Shaping an antibody interface against an HMA domain

An exposed tyrosine, set on a helix between a phenylalanine and a run of charged residues, marks the site studied here on the HMA domain-containing protein from Gilvibacter sp. SZ-19. The binder is an antibody Fv. All structures and effects described are computed, and none has been confirmed by experiment.

Target sequence: MASSTAVNAQTSEQELTYVKVEVKGLACPFCAYGLEKKLKETDGVKNIKINVEEGIAYLTVLKSKKPAKKMLEKIVTDAGFTPSSIVFSENPFEMKDEN

Starting design: VH: EVQLVESGGGLIQPGGSLRLSCVVSGFTIRFNRISWIRQAPGKGLEWVSVIQQLDATLYADSVKGRFTISRDSSQNTLYLQMNSLRAEDTAVYYCARENFYFDAWGQGTLVTVSS VL: DIQMTQSPSPLSASVGDRVTITCQASQDIRNYLNWYQQKPGKAPKLLIHDAKTLAAGVPSRFSGSGSGTDFTFTISSLQPEDIATYYCQQDYEIITTFGGGTKVEIK

Residues are numbered sequentially along each chain, without an antibody numbering scheme. The tyrosine is target Y33, and its helical surface also carries P29, F30, E36, K37, K40 and E41. Beside it lies a strand running from target K46 to N51. Each step modifies the current lead, initially the starting design, and is judged against it.

Step 1 combines heavy-chain Q53L + light-chain Y32F. The glutamine hydrogen-bonds to the backbone of target I50 and V52, while the tyrosine rests against target K37 and hydrogen-bonds to E41. The pair is predicted to be severely damaging. No reliable pose emerges, possibly because both replacements remove hydrogen-bonding groups.

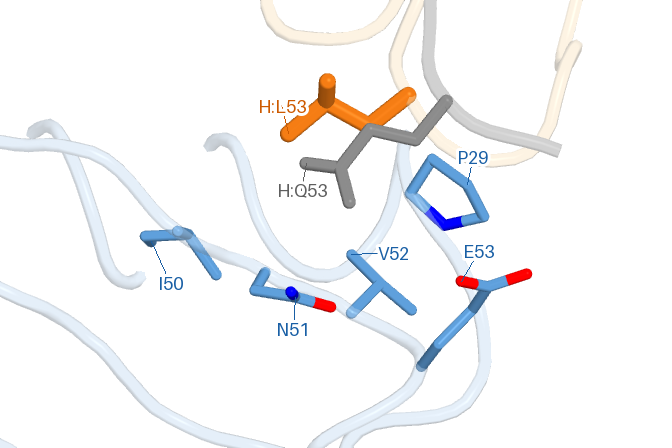
Heavy-chain Q53L is laid onto the earlier pose, with the old side chain gray, the new one orange, and target residues including I50 and V52 blue. The close-ups each come from a single predicted structure, whose polar contacts are dashed; the text goes by what most predictions agree on, which may be fewer bonds.

Step 2 makes heavy-chain R33F, replacing an arginine that lies against target Y33 and forms a salt bridge with E36. This change is computed to be highly unfavorable. The antibody can no longer be placed with confidence, which suggests that an aromatic ring cannot substitute for the charge pairing.

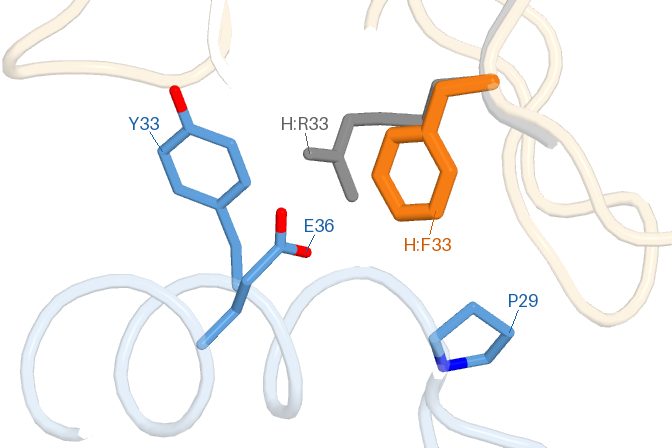
Heavy-chain R33F is overlaid on the earlier pose near target Y33 and E36.

In step 3, heavy-chain E98D + light-chain I94V shortens a glutamate that grazes target Y33 and an isoleucine that covers target F30 and Y33. The combination is predicted to impair binding greatly. Both changes preserve chemical character, so lost reach may be responsible, but there is no dependable pose to show it.

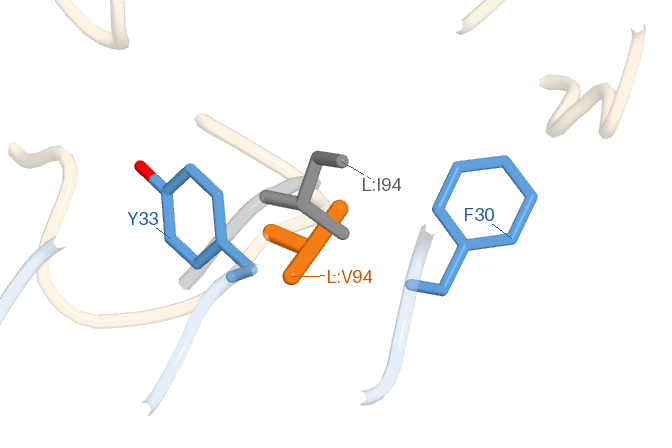
Light-chain I94V is superimposed on the earlier pose beside target F30 and Y33.

Step 4 introduces light-chain R30K + Y32T. The arginine forms a salt bridge with target E41, and the tyrosine contacts both E41 and K37. The modelled interface deteriorates sharply, leaving the pose uncertain. Lysine keeps the charge with a different geometry, and threonine probably cannot span the distance that the ring does.

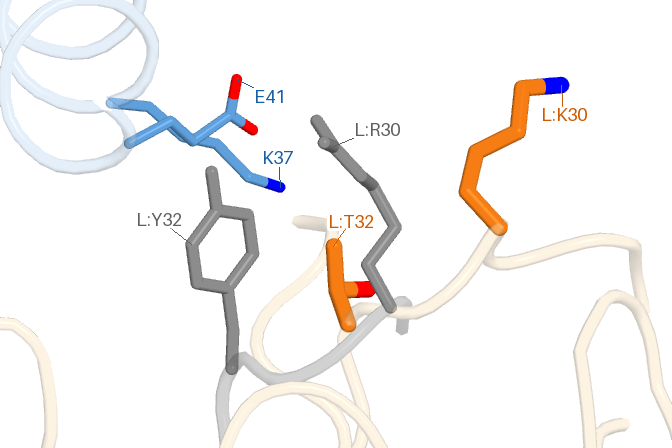
Light-chain R30K + Y32T is shown with target K37 and E41.

Step 5 tries heavy-chain F31V, where the ring touches target N51 and the stretch from M95 to D97. The change is predicted to be tolerated, with no clear gain, and the starting design remains the current lead. Valine contacts target M95 and E98, so a large aromatic group seems dispensable here.

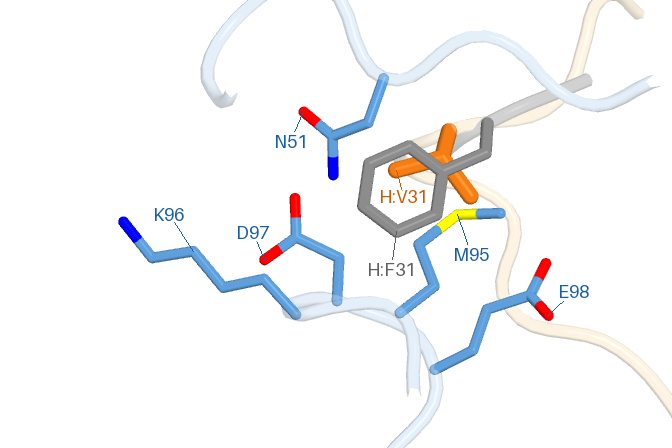
Heavy-chain F31V appears with target N51 and M95 through E98.

Step 6 pairs heavy-chain F31I + light-chain I94L, altering the same phenylalanine and the isoleucine over target F30 and Y33. The modelled interface improves, and this design becomes the current lead. Heavy-chain I31 touches target M95 and D97, the leucine retains both aromatic partners, and heavy-chain T28 gains a hydrogen bond to target D97. A better steric fit is plausible, although neither change can be credited alone.

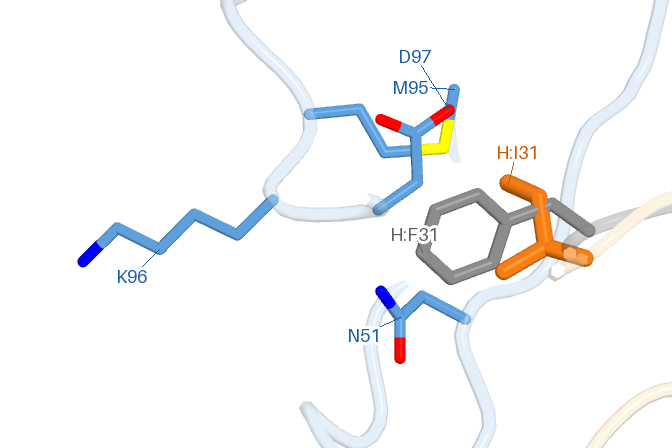
Heavy-chain F31I is drawn beside target N51, M95, K96 and D97.

Step 7 makes heavy-chain F100N in CDR-H3, where the ring lies against target K40, N47 and I48. The change is computed to be highly favorable and is carried forward. Asparagine hydrogen-bonds to target E36, N47 and the backbone of I48. This junction of helix and strand is rich in polar groups, and a compact amide probably satisfies partners that a phenyl ring merely covers.

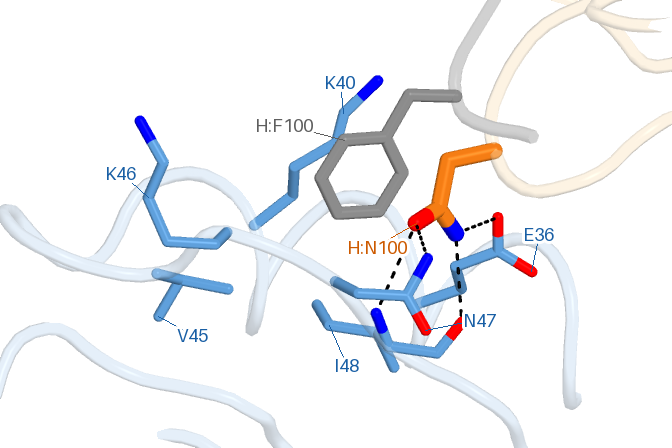
Heavy-chain F100N is shown among target E36, K40, N47 and I48.

Step 8 tests heavy-chain Y101H + light-chain D91G. The tyrosine leans on target K40; the aspartate forms a salt bridge with target K37 and uses its backbone to hydrogen-bond to Y33 and K37. Together they are predicted to be very damaging. Histidine scarcely reaches K40, glycine keeps only the bond to Y33, and heavy-chain N99 loses its bond to target K49. Removing an acid from beside these lysines is a likely cost.

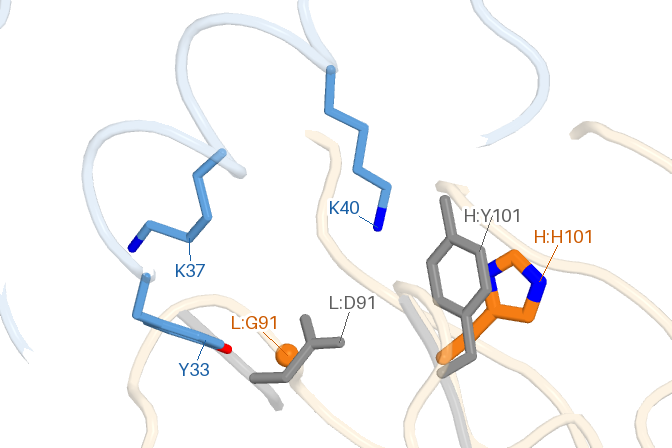
Heavy-chain Y101H + light-chain D91G appears with target Y33, K37 and K40.

In step 9, heavy-chain Q53G + L54I replaces the glutamine bonded to the backbone of target I50 and V52, and the leucine touching target P29 and E53. The modelled interface deteriorates greatly, and no trustworthy arrangement remains. Glycine cannot supply the amide's hydrogen bonds, and the earlier branching of isoleucine may also fit poorly.

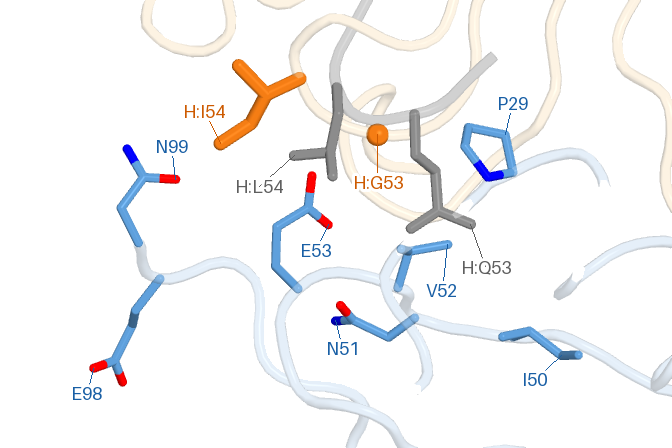
Heavy-chain Q53G + L54I is drawn near target P29 and I50 through E53.

Step 10 makes heavy-chain T28N + N99H. In the current lead the threonine only brushes target D97, while the asparagine hydrogen-bonds to target N47 and K49. This pair is computed to be strongly unfavorable. The new asparagine bonds to the backbone of target D97, and histidine to N47 and the backbone of I48. However, the K49 bond disappears, as does the bond from heavy-chain N100 to target N47. The new contacts apparently fail to repay the disturbance of an existing network.

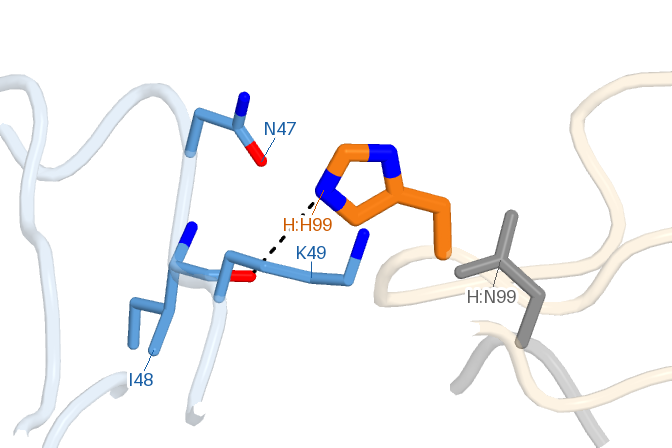
Heavy-chain N99H is shown beside target N47, I48 and K49.

Step 11 combines heavy-chain N100G + light-chain Y32H. The asparagine links target E36, N47 and I48, and the tyrosine contacts target K37, K40 and E41. The modelled interface is about as good as before, so neither change is adopted. Glycine offers just a backbone bond to K40, while histidine still touches K37 and hydrogen-bonds to E41. A benefit from one change may offset a cost from the other, though the contacts reveal no clear benefit.

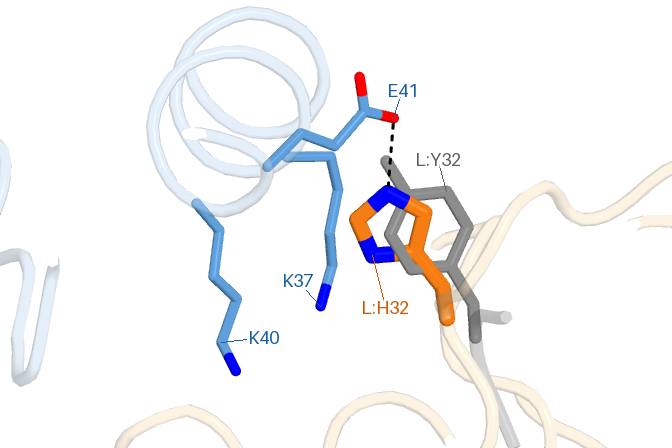
Light-chain Y32H appears with target K37, K40 and E41.

Step 12 applies heavy-chain R33F to the current lead, in which the arginine still meets target Y33 and E36. It is again predicted to impair binding severely, with no credible pose. The same result in two backgrounds strengthens the inference that the salt bridge matters.

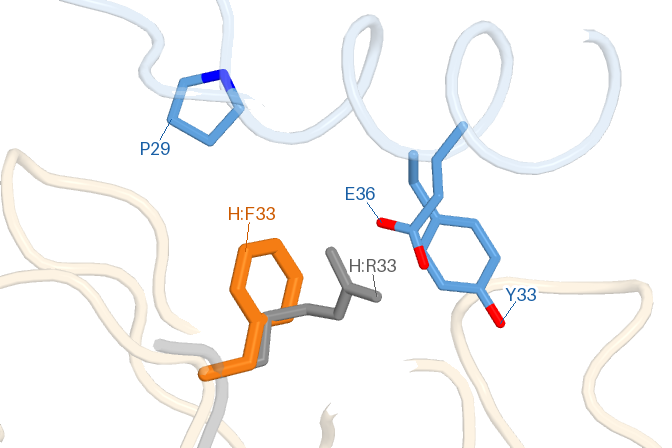
Heavy-chain R33F is laid onto the earlier pose with target P29, Y33 and E36.

Step 13 introduces light-chain Y32H + D50V. The tyrosine spans target K37, K40 and E41, and the aspartate forms a salt bridge with K40. The pair is predicted to be advantageous, and both changes enter the current lead. Histidine keeps the E41 hydrogen bond, valine hardly reaches K40, and light-chain D91 now pairs with target K40, having lost K37. Heavy-chain R33 and light-chain R30 also come close to target lysines, whose charge they share. These contacts do not readily explain the gain.

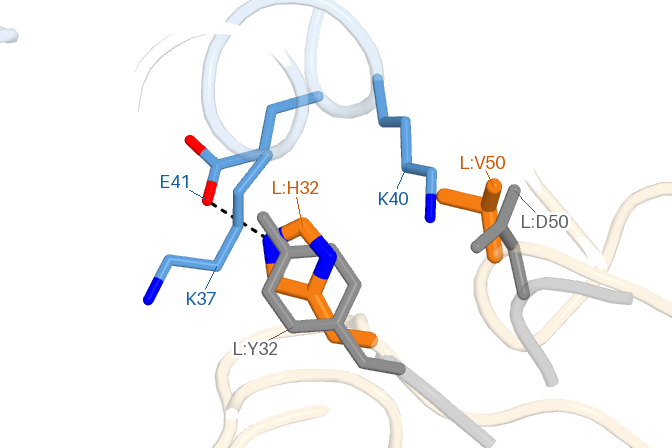
Light-chain Y32H + D50V is drawn with target K37, K40 and E41.

Step 14 tries heavy-chain L54V + N100Y. The leucine touches target P29 and E53, and the asparagine bonds to target E36, K40, N47 and I48. The result is computed to be markedly unfavorable. Valine loses E53, and although tyrosine spreads along target V45 to I48, heavy-chain N99 loses its bonds to target N47 and K49. The added bulk probably disrupts the polar network.

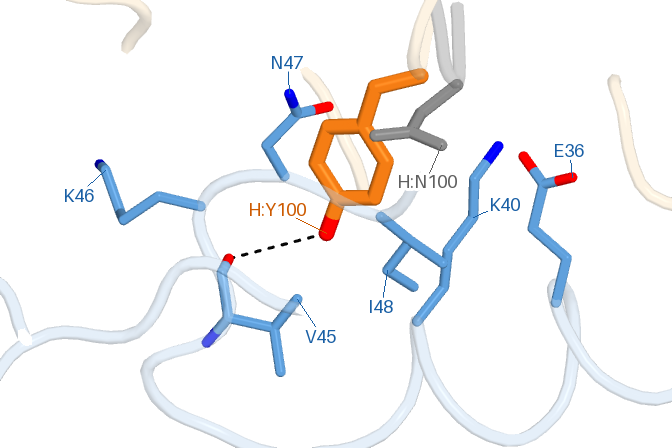
Heavy-chain N100Y is shown with target E36, K40 and V45 through I48.

In step 15, heavy-chain Q53H + N100K replaces the amide bonded to target I50 and V52 and the one bonded to target E36, N47 and I48. The modelled interface deteriorates substantially. Histidine touches target N51 and E53 without the former backbone bonds, while lysine bonds to the backbone of V45 and lies against K40. Lost amide interactions are a likely cause, perhaps with repulsion between the lysines.

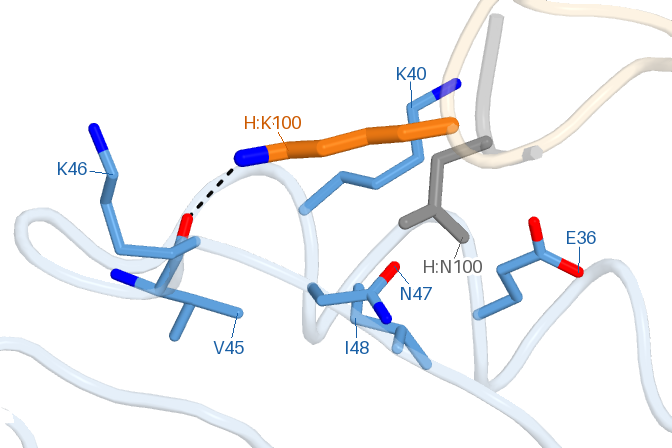
Heavy-chain N100K appears among target E36, K40, V45, N47 and I48.

Step 16 pairs heavy-chain N100G + light-chain H32Y, removing that same asparagine and the histidine on target K37 and E41. The combination is predicted to be highly damaging. Tyrosine reproduces the histidine's contacts, but glycine retains only the backbone bond to target K40. Read with step 11, this suggests that histidine had compensated for the missing asparagine, although light-chain position 50 also differs between the two designs.

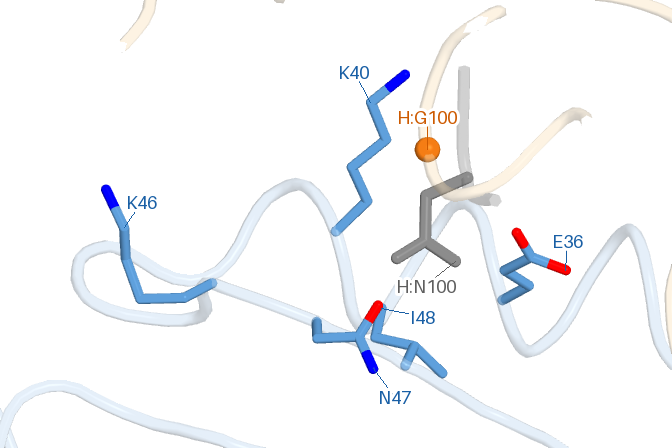
Heavy-chain N100G is drawn near target E36, K40, N47 and I48.

Step 17 makes heavy-chain I31L + light-chain Y92L. The isoleucine touches target D97, and the tyrosine meets target K37 through packing and a backbone hydrogen bond. The pair is computed to be roughly neutral and is not retained. Heavy-chain L31 adds contact with target K49 and N51, light-chain L92 largely withdraws from K37, and light-chain D91 regains its salt bridge to that lysine. Gains and losses appear to cancel.

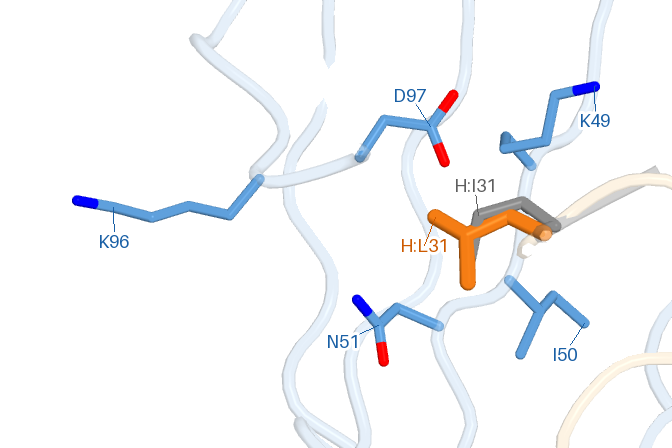
Heavy-chain I31L is shown with target K49, N51 and D97.

Step 18 tests heavy-chain Y101S + light-chain L94I, at residues lying on target K40 and on target F30 and Y33, respectively. The changes are predicted to be tolerated without advantage, and the current lead stands. Serine makes no stable target contact, while isoleucine covers both rings. Heavy-chain Y101 thus seems dispensable, which points tentatively to light-chain D91G as the main cost in step 8.

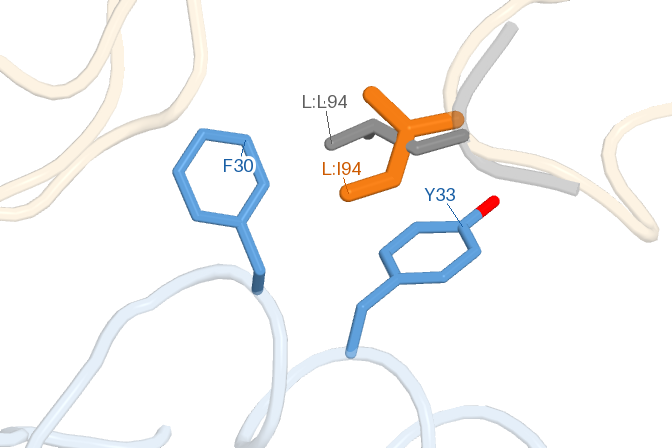
Light-chain L94I appears beside target F30 and Y33.

The best design overall comes from step 13. It carries heavy-chain F31I + F100N and light-chain Y32H + D50V + I94L, which together are predicted to improve binding greatly over the start, with a confidently modelled interface.

Final design: VH: EVQLVESGGGLIQPGGSLRLSCVVSGFTIRINRISWIRQAPGKGLEWVSVIQQLDATLYADSVKGRFTISRDSSQNTLYLQMNSLRAEDTAVYYCARENNYFDAWGQGTLVTVSS VL: DIQMTQSPSPLSASVGDRVTITCQASQDIRNHLNWYQQKPGKAPKLLIHVAKTLAAGVPSRFSGSGSGTDFTFTISSLQPEDIATYYCQQDYELITTFGGGTKVEIK

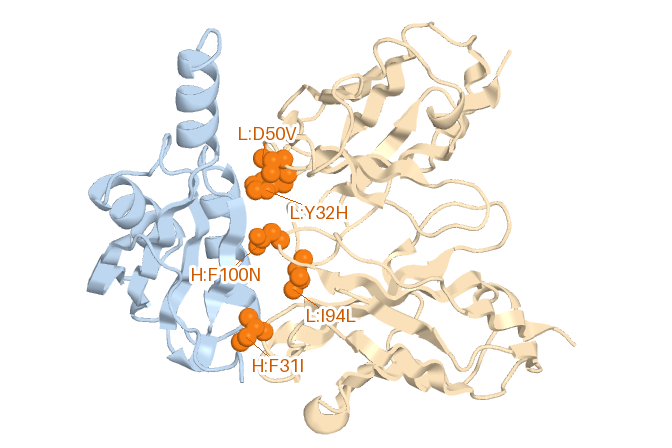
The whole final complex shows the target in pale blue, the binder in pale orange, and side chains that differ from the start as orange spheres.

Against this target, the predictions favor well-placed amides along the strand: heavy-chain N100 between target E36, N47 and I48, heavy-chain N99 at target N47 and K49, and heavy-chain Q53 at the backbone of target I50 and V52. They also favor a positive heavy-chain R33 opposite target E36. The preferences for N100 and R33 rest on single changes, while the others are inferred from pairs.

Along the helix, the favored design places an aliphatic light-chain L94 over target F30 and Y33, an acidic light-chain D91 near the lysines, and light-chain R30 and H32 at target E41. Heavy-chain position 31 accepts several hydrophobic residues. The predictions argue against bulky or positive side chains at heavy-chain position 100, against shortening the residues that cover target P29, F30 and Y33, and against trading established amide hydrogen bonds for broader contact.